Interviewer: How does a small protein grip a helical surface where greasy side chains lie among charged and polar ones? That is the problem posed by this site on the SEC7 domain of ARF guanine-nucleotide exchange factor 1 from Saccharomyces cerevisiae.

The target sequence: FNEKAKKGIQMLIEKGFIDSDSNRDIASFLFLNNGRLNKKTIGLLLCDPKKTSLLKEFIDLFDFKGLRVDEAIRILLTKFRLPGESQQIERIVEAFSSKYSADQSNDKVELEDKKAGKNGSESMTEDDIIHVQPDADSVFVLSYSIIMLNTDSHN

The starting 70-residue minibinder: SREAKERAKDQLASLVIEFYKAAGFAPASDVDDPDFRRRFRRKFRRFFRRFSLRGLRNFIRYFQSLLAQD

Computed backbone of the complex, before any changes:
């Protein structure tokens, strides 16, 4: 537990450098200054159930385009340390997986997969099957599994 | 069938563990601990119970591709 990050944010608000009600400003501060801040404290701030918009704004600052999921997870974890509680981890991983999947899809979203993925006819061509990229659920599963393993490796 | 789903879940769990180990997130000795593997498989099977056999096979193909790149 590190009070210094909370007090640092409070001081910046009081000095007028960031808006106390702007989750984007707070997220930008955490994103740019993580090297000077306690990463576990950053993780706890992002997992605050009162600050769901803060988490989203923080995750939106990353660019995961062209990265493998494991590379993206490593970049994510350079900015903060995950808390130990499973519900907090799940919230972060859900936000991450949504952002990662969106960054890979460009303008080819699930809408085309829905239209083409109707199970009425015998399965798509083998090329279509190979083109099935993991959706946000697949990314969530992989990411959550990696993180689950990571927390369990500490016993 | 039910048996096919359980086999797919076990295969997928093994692939995830191998990926975690190959990506260097923890020493092999920690990952190969039987208690660790048992706890992970238990959590894993509960999480994947909602997934169809087709979904599980898609995940297996995806993870096999990731391992081949490493």
């Amino acid at each position: 537990f590190n009070e210094k990050a909370k007090k640092g944010i409070q001081m910046l608000i009081e000095k007028g450098f960031i808006d106390s009600d702007s989750n984007r400003d707070i997220a930008s501060f955490l994103f740019l200054n993580n090297g000077r801040l306690n990463k576990k404290t950053i993780g706890l701030l992002l997992c605050d159930p009162k600050k769901t918009s803060l988490l989203k704004e923080f995750i939106d600052l990353f660019d995961f385009k062209g990265l493998r999921v494991d590379e993206a997870i490593r970049i994510l974890l350079t900015k903060f340390r995950l808390p130990g509680e499973s519900q907090q981890i799940e919230r972060i991983v859900e936000a991450f997986s949504s952002k990662y999947s969106a960054d890979q899809s460009n303008d080819k979203v699930e809408l085309e997969d829905k239209k083409a993925g109707k199970n009425g006819s015998e399965s798509m061509t083998e090329d279509d099957i190979i083109h099935v990229q993991p959706d946000a659920d697949s990314v969530f599963v992989l990411s959550y599994s990696i993180i689950m393993l990571n927390t369990d490796s500490h016993n | 069938s039910r048996e096919a789903k359980e086999r797919a879940k076990d295969q997928l769990a093994s692939l995830v563990i191998e990926f975690y180990k190959a990506a260097g997130f923890a020493p092999a000795s920690d990952v190969d601990d039987p208690d660790f593997r048992r706890r992970f498989r238990r959590k894993f099977r509960r999480f994947f119970r909602r997934f169809s056999l087709r979904g599980l096979r898609n995940f297996i193909r995806y993870f096999q591709s990731l391992l081949a790149q490493d």

Designer: It has to cover the greasy groups without cutting the polar ones off from water or a partner. Every structure and binding effect here is computed, not measured.

Interviewer: The start is our current lead, but it has no reliable docked position, so its contacts are unknown. Would F25D, in a binder loop, disrupt binding?

Designer: No, predicted binding is equally poor. With aspartate replacing the ring, the binder still cannot be placed.

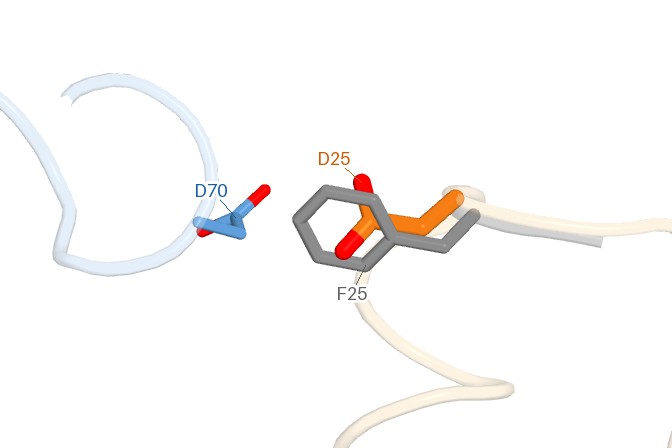
F25D near target Asp70, with the old binder overlaid on the new pose, the old side chain gray, the new one orange and target residues blue. In every panel, a dashed line is a polar contact in that particular model; only those that persist from model to model count as bonds in the text.

Interviewer: How would you classify N58Y, in the binder's fourth helix: increased, decreased or unchanged binding?

Designer: Unchanged, in the prediction. An extra aromatic ring leaves the docking just as uncertain.

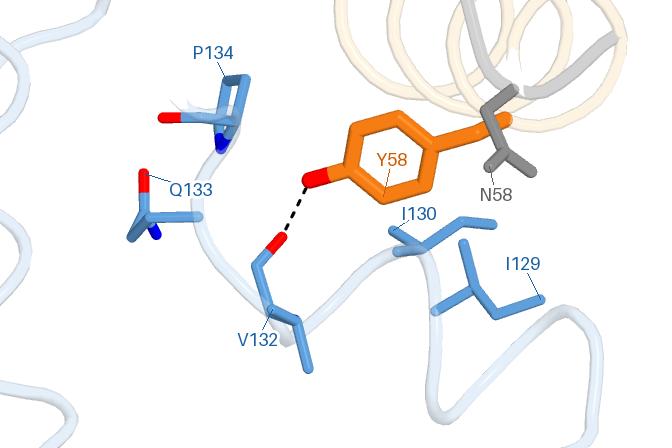
N58Y with target Ile129, Ile130, Val132, Gln133 and Pro134.

Interviewer: If that helix carried Y62I, would binding get stronger?

Designer: No, it is expected to stay as poor. There is still no trustworthy interface to interpret.

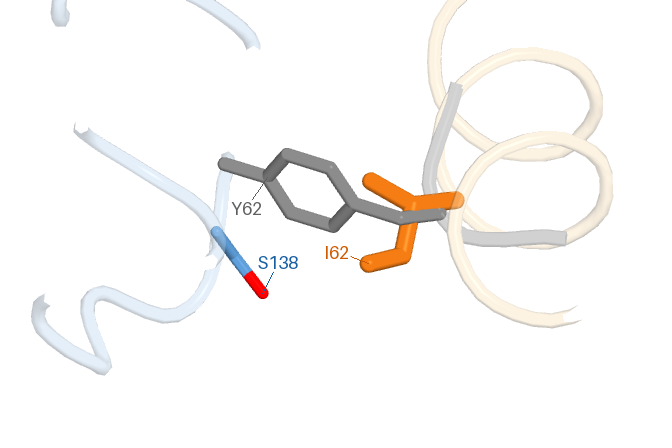
Y62I near target Ser138, with the old binder overlaid on the new pose.

Interviewer: Evaluate F19H, in the binder's first helix, against the current lead.

Designer: It probably matches it. The more polar ring brings no settled pose, so we keep the start.

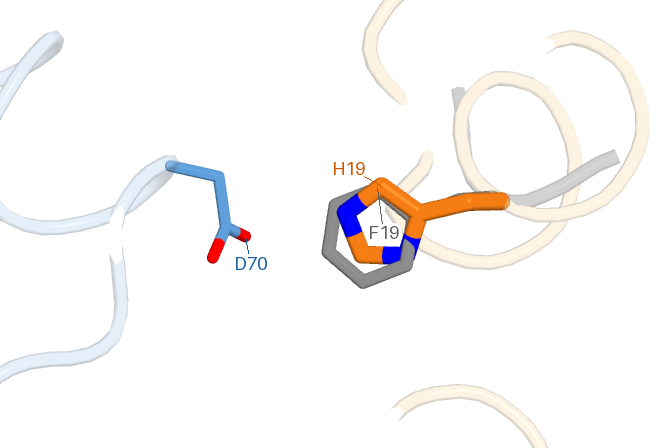
F19H near target Asp70, with the old binder overlaid on the new pose.

Interviewer: Should I expect a boost from F59A, back in the fourth helix?

Designer: Yes, a large one is predicted. The binder now docks convincingly, with its Ala59 against target Ser138. I infer that phenylalanine is too bulky to let the helices approach, whereas a methyl group fits. This mutant becomes the current lead.

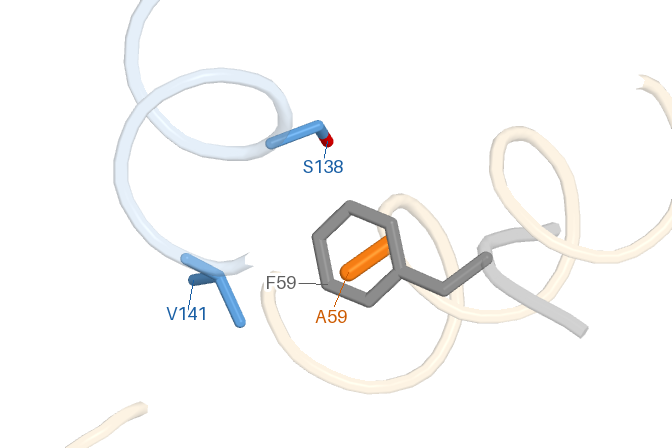
F59A with target Ser138 and Val141.

Interviewer: In that pose, binder Phe25 rests on target Asp70, Arg74 and Ile146. What's the verdict on F25S?

Designer: Unfavourable, with far weaker predicted binding. Serine only grazes target Arg74 and His154, and binder Phe19 and Tyr20 lose some packing, despite new contacts along their helix. The ring probably anchors the loop and steadies its neighbours, so it stays.

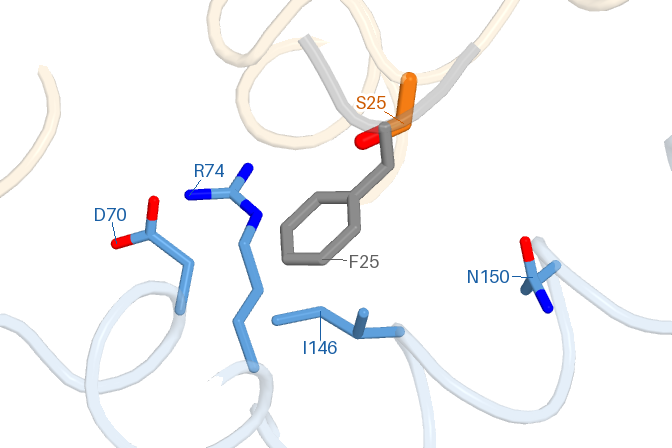
F25S with target Asp70, Arg74, Ile146 and Asn150.

Interviewer: Asp30, in the binder's second helix, has no lasting contact with the target. Would D30I disrupt binding?

Designer: No, it slightly enhances predicted binding. Isoleucine meets target Ser153, and binder Tyr20 gains a hydrogen bond to the backbone of target Asn150. A little more buried surface may explain the gain. We carry this change forward.

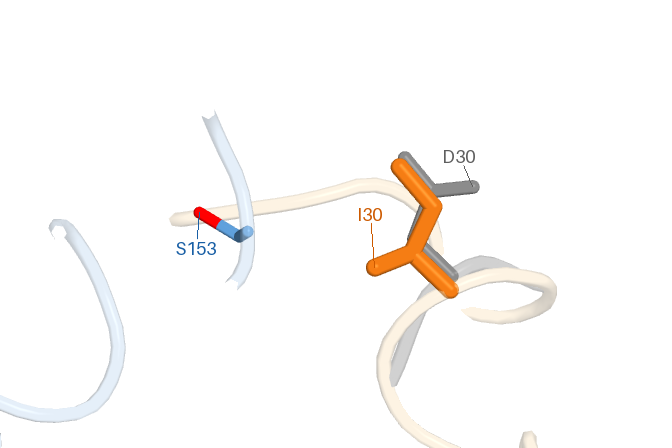
D30I with target Ser153.

Interviewer: The binder's own Asp70, at its tail, just brushes target Arg68. How would you classify D70Q?

Designer: Predicted binding is essentially unchanged. Glutamine also only brushes that arginine, though binder Gln69 gains a hydrogen bond to it. The tail may be too exposed to matter much, and the current lead stands.

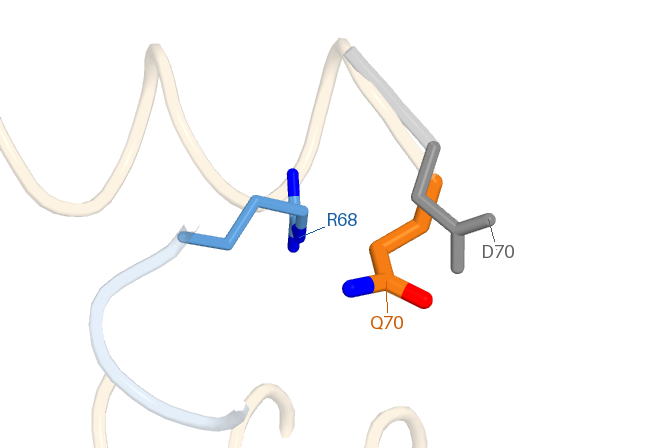
Binder change D70Q with target Arg68.

Interviewer: Phe40, in the binder's third helix, lies against target Ser145, Met148 and Leu149. Would F40N make binding stronger?

Designer: No, it is expected to stay about the same. Asparagine keeps target Leu149 and hydrogen-bonds to target Asp152, whose salt bridge switches from binder Lys43 to Arg39. Polar gains may offset lost packing. We keep phenylalanine.

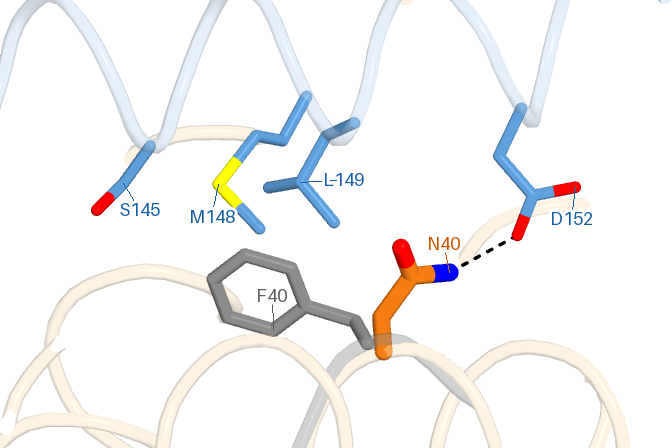
F40N with target Ser145, Met148, Leu149 and Asp152.

Interviewer: One turn along, binder Phe44 touches target Val141. How does F44L compare with the current lead?

Designer: It probably underperforms. Leucine sits against target Ser145 instead, while binder Leu12, Ile30 and Phe36 lose contacts and others form. The smaller side chain may seat the binder less well, so we leave this change behind.

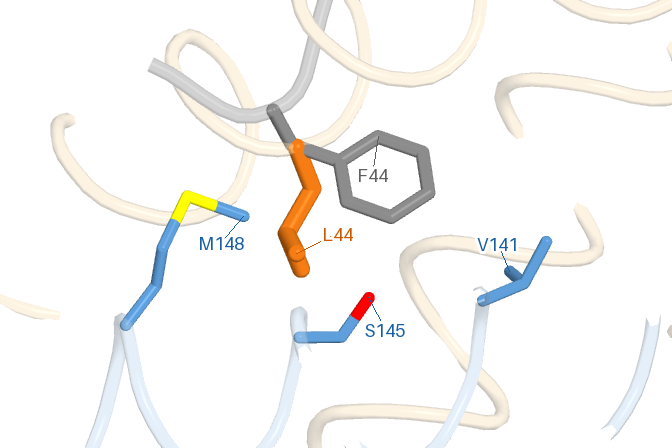
F44L with target Val141, Ser145 and Met148.

Interviewer: Binder Phe63, in the fourth helix, covers target Val141 and Leu142. Should I expect F63V to boost binding?

Designer: Yes, a boost is predicted. Valine retains only Leu142, but binder Ala59 now reaches target Val141, and binder Tyr62 reaches Leu142. Less bulk seems to let this helix settle more snugly. This mutant is now the current lead.

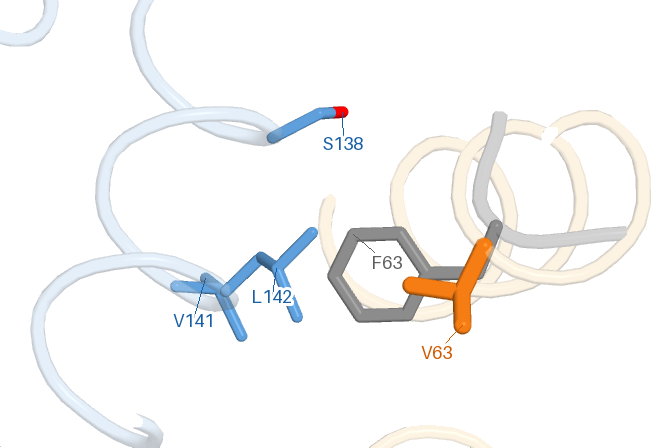
F63V with target Ser138, Val141 and Leu142.

Interviewer: Binder Tyr62 now contacts target Ile130, Pro134, Ser138, Val139 and Leu142. What's the verdict on Y62W?

Designer: Neutral, with similar modelled binding. Tryptophan gives up target Ile130 and adds Val69, Tyr100 and Val132, but binder Phe19 and Phe47 lose some packing. Those effects plausibly cancel, and tyrosine stays.

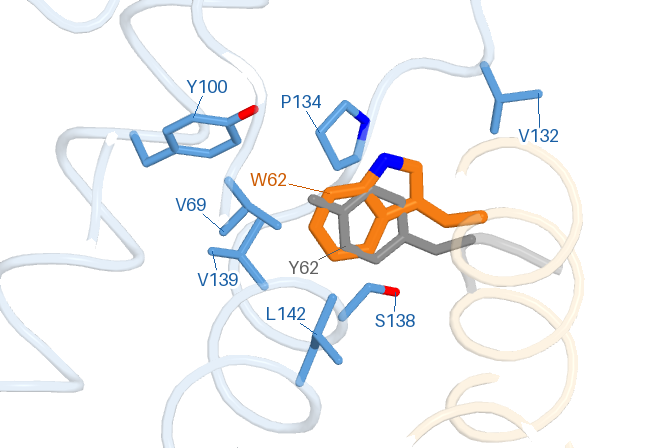
Y62W with target Val69, Tyr100, Val132, Pro134, Ser138, Val139 and Leu142.

Interviewer: Next door, binder Arg61 forms a salt bridge with target Glu126. Would R61K disrupt binding?

Designer: No, predicted binding looks undisturbed. Lysine preserves the positive charge and the bridge, and also touches target Ile130. That brings no clear advantage, so we keep arginine.

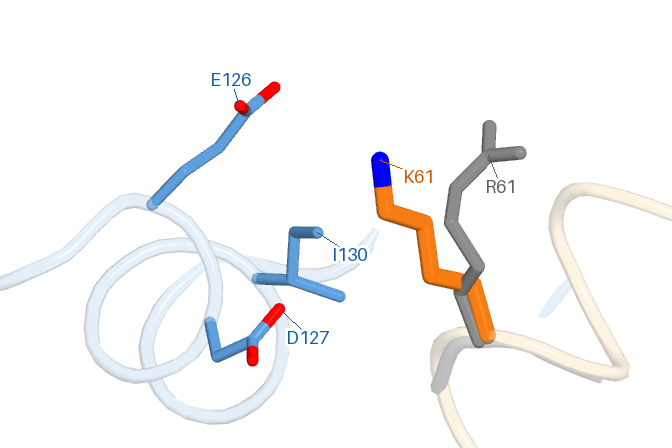
R61K with target Glu126, Asp127 and Ile130.

Interviewer: Binder Phe40 still meets target Ser145, Met148 and Leu149. Classify F40N now that F63V is present.

Designer: Again about unchanged, as computed. Asparagine touches target Leu149 and hydrogen-bonds to Asp152, while binder Leu12 and Phe44 slip off target Val141. It looks like another even trade of packing for polar contacts, and we do not adopt it.

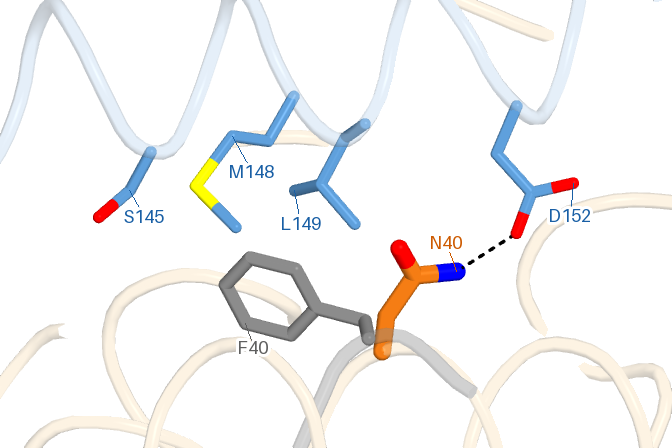
F40N with target Ser145, Met148, Leu149 and Asp152.

Interviewer: R61E reverses the binder charge that pairs with target Glu126. Would binding get stronger?

Designer: No, it is predicted to stay about the same. Glutamate makes no persistent target contact, and some packing elsewhere is lost. The salt bridge apparently contributes little, perhaps because water competes for both charges. The current lead holds.

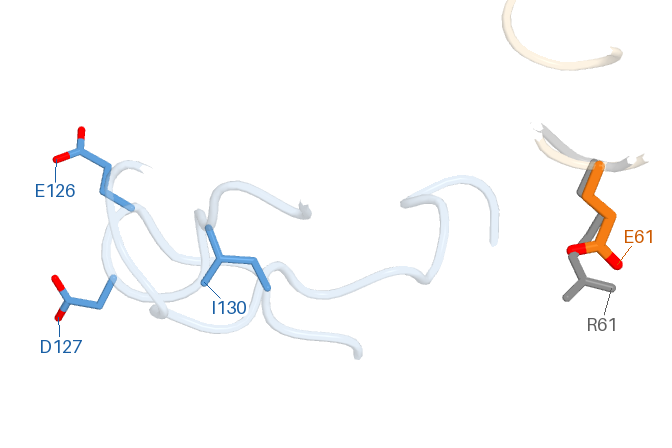
R61E with target Glu126, Asp127 and Ile130.

Interviewer: Phe47, in the binder's third helix, spans target Glu90, Phe140, Tyr144 and Met148. Evaluate F47M.

Designer: It probably matches the current lead, which we retain. Methionine keeps target Tyr144 and Met148, suggesting that a long, flexible, nonpolar chain can stand in for the ring.

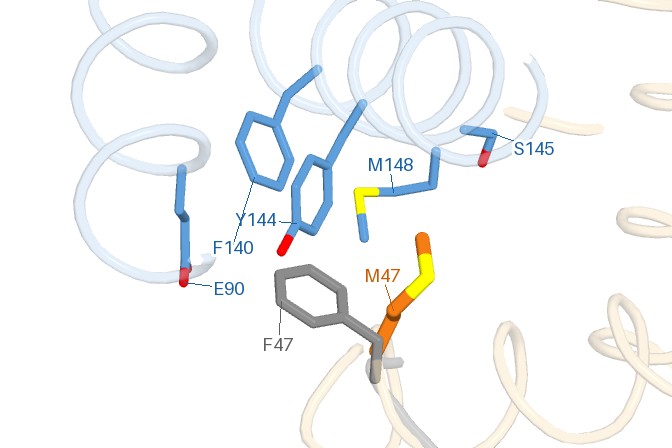
F47M with target Glu90, Phe140, Tyr144, Ser145 and Met148.

Interviewer: Should I expect a boost from F47I, replacing that same ring?

Designer: No, expect a decline. Isoleucine keeps only target Tyr144. Shorter and branched near the backbone, it seems unable to reach target Met148 as phenylalanine and methionine do. Phenylalanine stays.

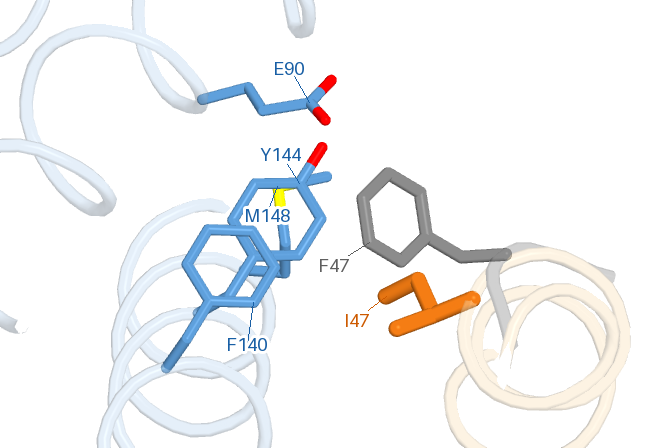
F47I with target Glu90, Phe140, Tyr144 and Met148.

Interviewer: Which design ranks best overall?

Designer: The mutant combining F59A, D30I and F63V, which has a confidently modelled interface and far better predicted binding than the start.

Its sequence: SREAKERAKDQLASLVIEFYKAAGFAPASIVDDPDFRRRFRRKFRRFFRRFSLRGLRNAIRYVQSLLAQD

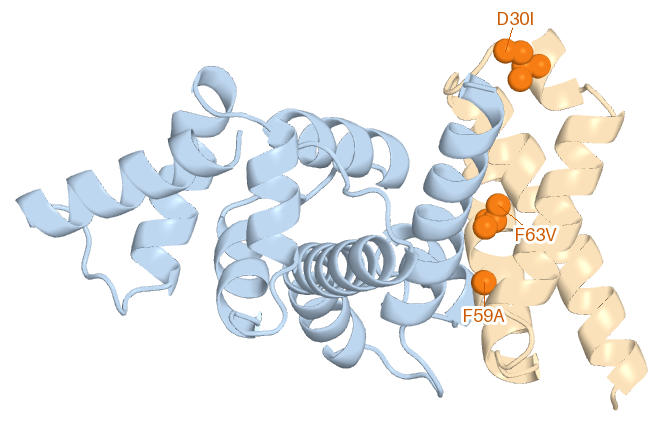
The final complex, with the target pale blue, the binder pale orange and the side chains changed by D30I, F59A and F63V as orange spheres.

Interviewer: So what does this target want from a binder?

Designer: The predictions favour nonpolar cover along the target helix running through Ser138, Val141, Leu142, Ile146 and Met148, with each side chain sized to its place. On the binder, that means compact residues at 59 and 63, phenylalanine at 25 and 44, and phenylalanine or methionine at 47. Isoleucine at 30 adds a little. Binder Phe19 and Tyr20 also line the modelled interface, though neither is varied in a docked design.

There is more freedom at binder position 62, which takes tyrosine or tryptophan, and at 40, which takes phenylalanine or asparagine. The charges at binder positions 61 and 70 appear dispensable. The predictions argue against bulky rings at 59 and 63, a small polar residue at 25, leucine at 44 and isoleucine at 47.